Client: The target is sensory transduction protein regX3 from a Lachnospiraceae bacterium: MELISRVKALLRRTKDMVETPVLTSGSIEVDTEKRIVTVNGAVCELTFKEFELLKMLLINQGIVLSRNKIMDQVWGFDYEGESRTVDMHIKTLRQKLGEGGGAIKTVRNVGYVMGR

The starting nanobody, numbered sequentially rather than by an antibody scheme, is: DVQLVESGGGLVNPGGSLRLSCAASGRITSNNYMGWFRQAPGKEREFVVAIEWSGTSYDAVSLEGRFTISRDNAKNTVYLQINSLRPEDTAVYYCASYEGDEDVFDIDPDSYAYWGQGTLVTVSS

Where do they meet?

Consultant: The nanobody's CDR2 lies against target G62 to V64, K105, V113, G115 and R116. Its CDR3 follows the target strand from K105 to V107, reaching R108 and V110. All structures and binding outcomes here are computed, not measured.

Client: In round one, what's the binding outcome of S57N+D59E+E102Q?

Consultant: A predicted improvement, making this the template, our best design so far. In CDR2, N57 adds a hydrogen bond to target R116, while the longer E59 keeps the old contacts and reaches target I63. In CDR3, Q102 preserves a backbone hydrogen bond to target K105, which gains a salt bridge from binder E52. No single replacement can take the credit.

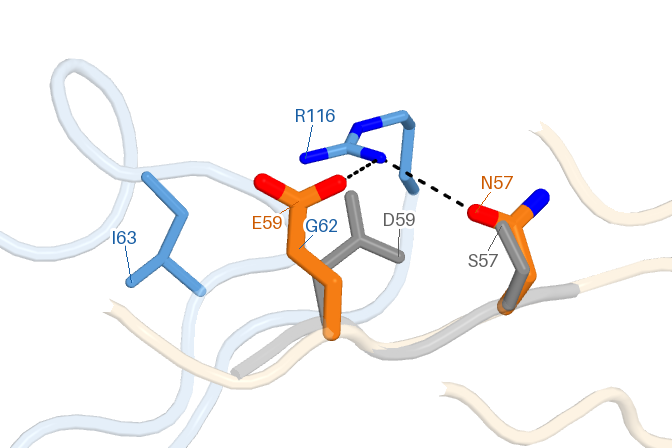
D59E and S57N near target G62, I63 and R116, with old side chains gray, new ones orange and target residues blue. These views use one predicted model apiece and draw its polar contacts as dashes; the description keeps to bonds found in a majority of the models.

Client: Does T56V+V104W reduce affinity?

Consultant: Yes, predicted affinity falls. V56 touches target G115 as threonine does. In CDR3, W104 adds target T106 to its R108 contact, but binder I107 loses target V64, perhaps displaced by the extra bulk.

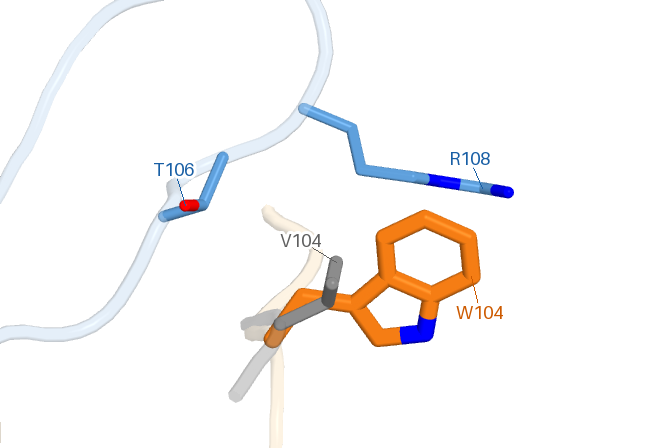
V104W beside target T106 and R108.

Client: How does Y33H+Q102S+F105L compare with the template?

Consultant: It is predicted to bind far more weakly. CDR1 position 33 loses a marginal contact with target K105, as do binder E52 and Y58 their firmer ones. S102 and L105 retain their predecessors' contacts, though leucine may fill the space less well than phenylalanine.

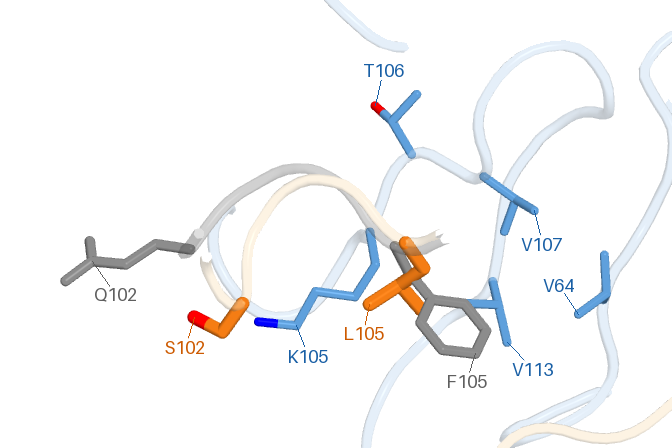
F105L and Q102S with target V64, K105 to V107 and V113.

Client: What is the impact of F105P+S111E?

Consultant: Predicted binding drops sharply, with no reliable pose. Binder S111 has no steady contact to lose, but F105 pairs its backbone with target T106 and R108. Proline lacks the amide hydrogen, so it may disrupt that pairing.

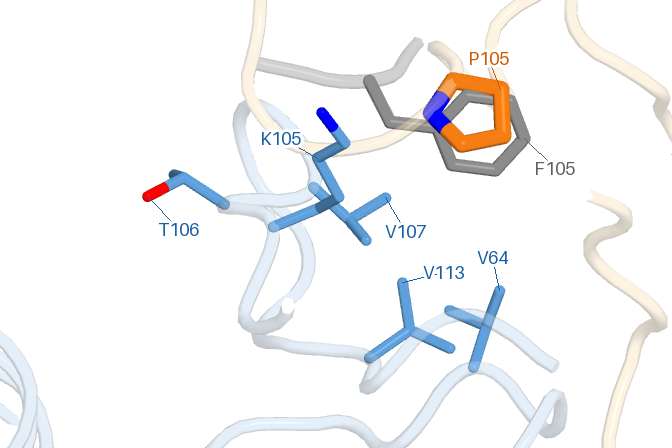
F105P, overlaid on the earlier pose, with target V64, K105 to V107 and V113.

Client: What's the outcome of Y33A+Y58S+F105E?

Consultant: A large predicted reduction, again without a trustworthy pose. Three aromatic rings go, including Y58, which rests on target K105, V113 and G115. Glutamate probably also suits target V107 poorly.

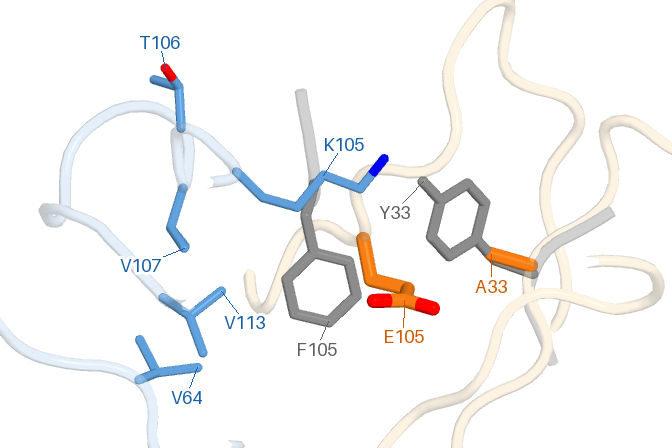
F105E and Y33A, overlaid on the earlier pose, with target V64, K105 to V107 and V113.

Client: Does N57S+D106E reduce affinity?

Consultant: No, predicted affinity rises, and this becomes the template. Restored S57 keeps only the backbone bond to target R116, and CDR3's E106 retains the salt bridge to target R108. Binder E52 loses its salt bridge and F105 its bond to target R108, so the contacts don't explain the gain.

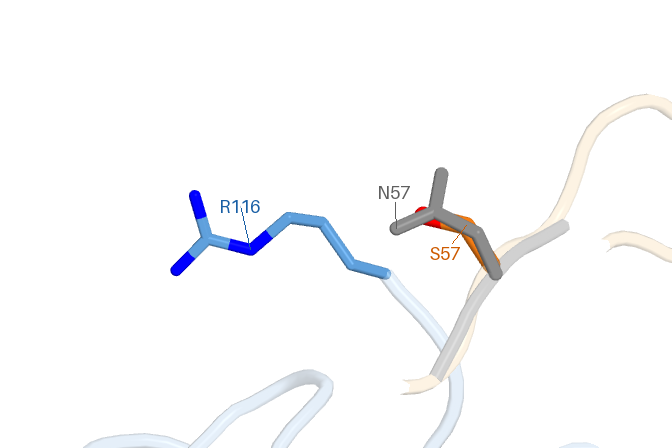
N57S beside target R116.

Client: How does F105L+I107P compare with that template?

Consultant: It is expected to bind far more weakly, and its placement is uncertain. In the template, F105 and I107 together cover target V64, V107, V110 and V113. Shrinking one and constraining the other plausibly undoes this hydrophobic packing.

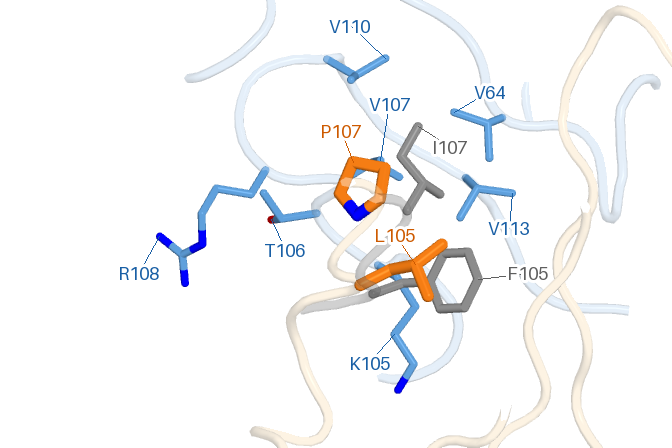
F105L and I107P with target V64, K105 to R108, V110 and V113.

Client: What is the impact of Y33E+S57N?

Consultant: Predicted binding weakens. N57 regains its extra hydrogen bond to target R116, but E33 makes no steady contact, and binder E59 loses its backbone bond to target V64. Either replacement could be responsible.

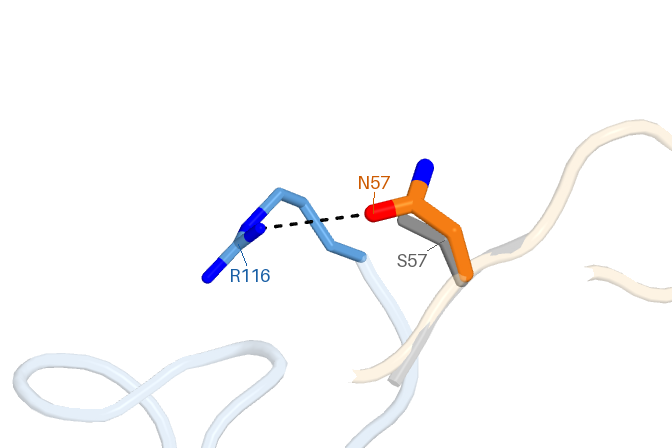
S57N beside target R116.

Client: What's the outcome of Y33F+Y58R?

Consultant: A steep predicted reduction, with no dependable pose. F33 merely drops a hydroxyl at the interface's edge. R58 seems the likelier cause, putting positive charge where a ring meets target K105 and V113.

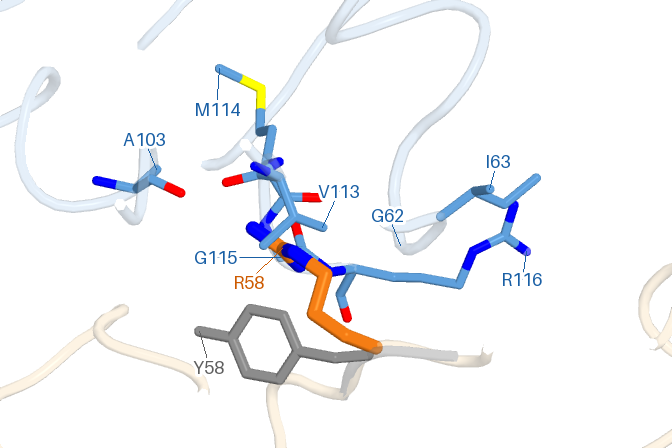
Y58R, overlaid on the earlier pose, with target G62, I63, A103 and V113 to R116.

Client: Does D101R+D103E reduce affinity?

Consultant: No, predicted affinity is about steady, so the template stays. In CDR3, R101 brings like charge near target R108. E103 trades a hydrogen bond to target R94 for packing, keeping its backbone bond to target T106. Binder S111 gains a bond to target R108, perhaps offsetting contacts lost by binder Q102 and V104.

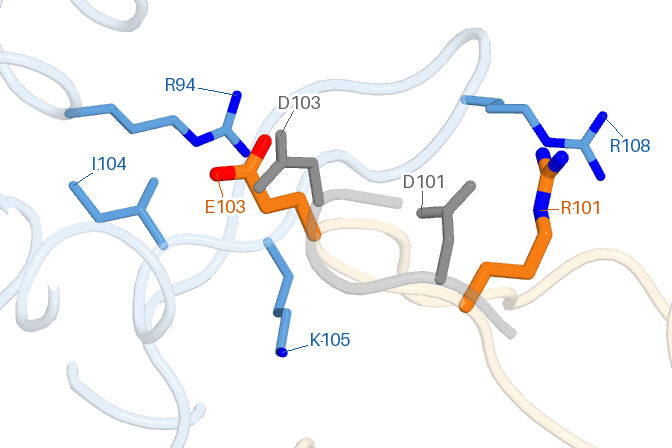
D103E and D101R with target R94, I104, K105 and R108.

Client: How does T56V+F105M compare?

Consultant: It is predicted to bind much more weakly, although binder E52 recovers its salt bridge. V56 keeps threonine's contacts, while M105 misses target V64. A flexible chain may be a poor substitute for the flat ring.

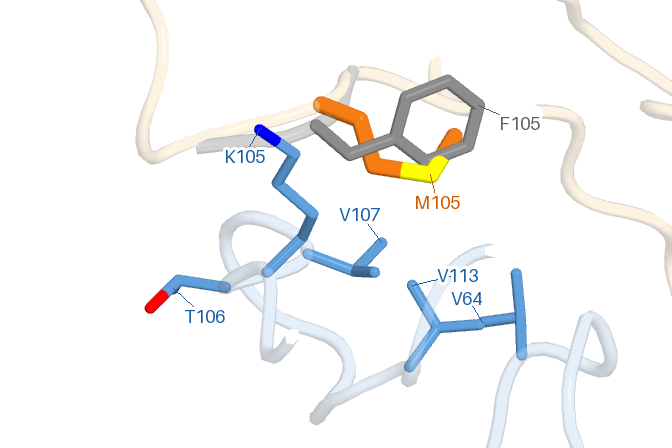
F105M with target V64, K105 to V107 and V113.

Client: What is the impact of S57Q+V104R?

Consultant: Predicted binding is essentially unaffected, and neither is kept. Q57 preserves the backbone bond to target R116. R104 still lies against target R108 despite their like charges, and binder S111 gains a hydrogen bond there.

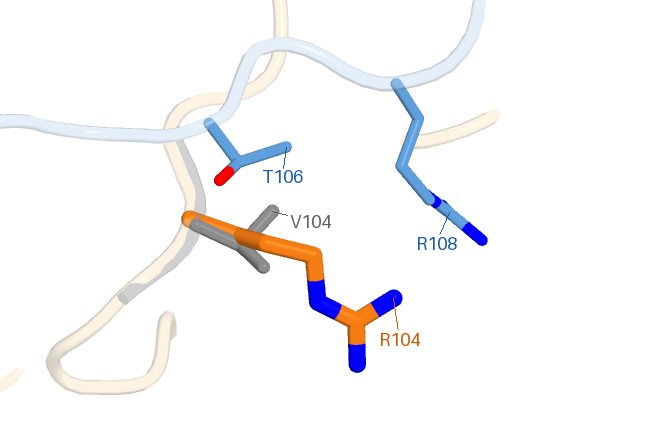
V104R beside target T106 and R108.

Client: What's the outcome of S57A+F105Y?

Consultant: A large predicted reduction. A57 loses the backbone bond to target R116. Y105 gains one to target R108 but leaves target V64, and the pose shifts, taking binder Y58 off target K105 and G115. The added hydroxyl may not fit among the valines.

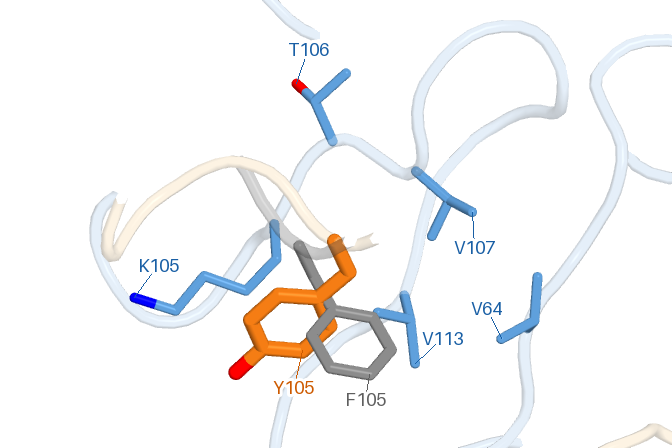
F105Y with target V64, K105 to V107 and V113.

Client: Does E59Q+V104Y reduce affinity?

Consultant: No, predicted affinity holds, leaving the template unchanged. Q59 keeps the backbone bonds to target G62 and V64 and the packing on I63, suggesting charge is dispensable here. Y104 adds contact with target T106 without evident benefit.

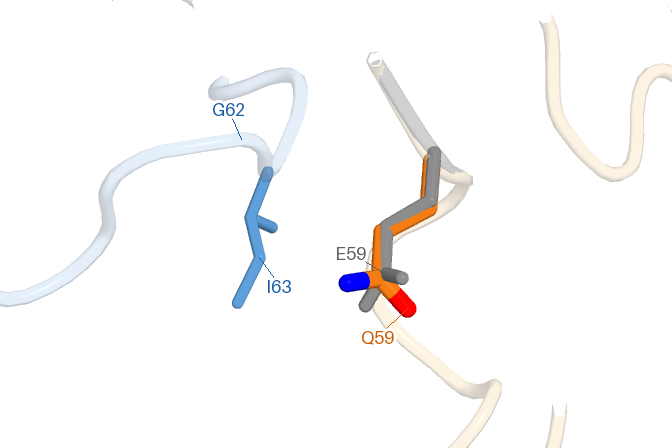
E59Q beside target G62 and I63.

Client: How does Y33G+S57D+V104H compare?

Consultant: It is predicted to bind more weakly, even though D57 adds a salt bridge to target R116 and H104 reaches target T106. G33 loses its faint contact with target K105 and may loosen CDR1, but the contacts don't settle the cause.

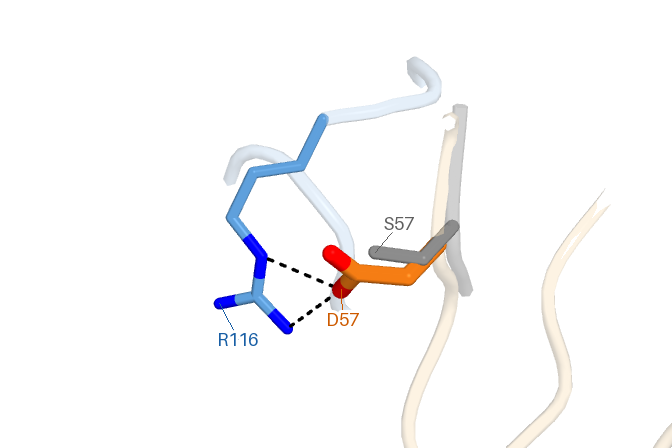
S57D beside target R116.

Client: Which design is best overall?

Consultant: The round six template, carrying D59E+E102Q+D106E. It has a confidently modelled interface and is predicted to bind far better than the start: DVQLVESGGGLVNPGGSLRLSCAASGRITSNNYMGWFRQAPGKEREFVVAIEWSGTSYEAVSLEGRFTISRDNAKNTVYLQINSLRPEDTAVYYCASYEGDQDVFEIDPDSYAYWGQGTLVTVSS

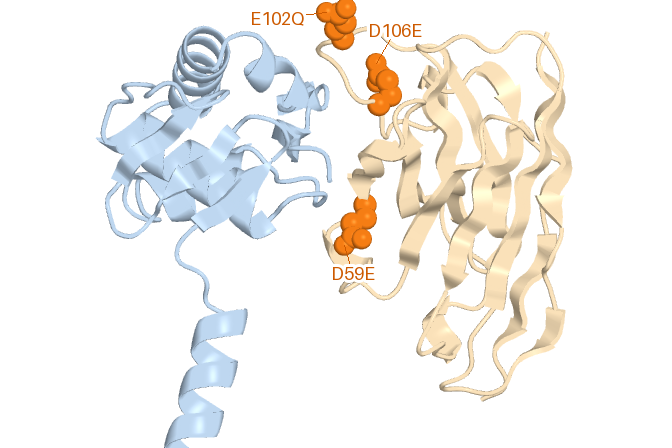
The final complex, with target pale blue, binder pale orange and side chains differing from the start as orange spheres.

Client: What does this target want from a binder?

Consultant: The predictions favor backbone pairing around a hydrophobic center. Binder positions 57 and 59 bond to target R116, G62 and V64, while 103 and 105 pair with target T106. Binder F105 and I107 cover the target's valines, and Y58 rests on target K105, V113 and G115. The preferred design also has serine at 57, glutamine at 102 and glutamate at 106, facing target R108. Position 59 accepts glutamate or glutamine, and 104 tolerates valine, arginine or tyrosine.

The predictions discourage proline at 105 or 107 and, more broadly, replacing binder F105, Y58, Y33 or T56. Every such variant fares worse, most severely when F105 or Y58 changes, though each carries other replacements too.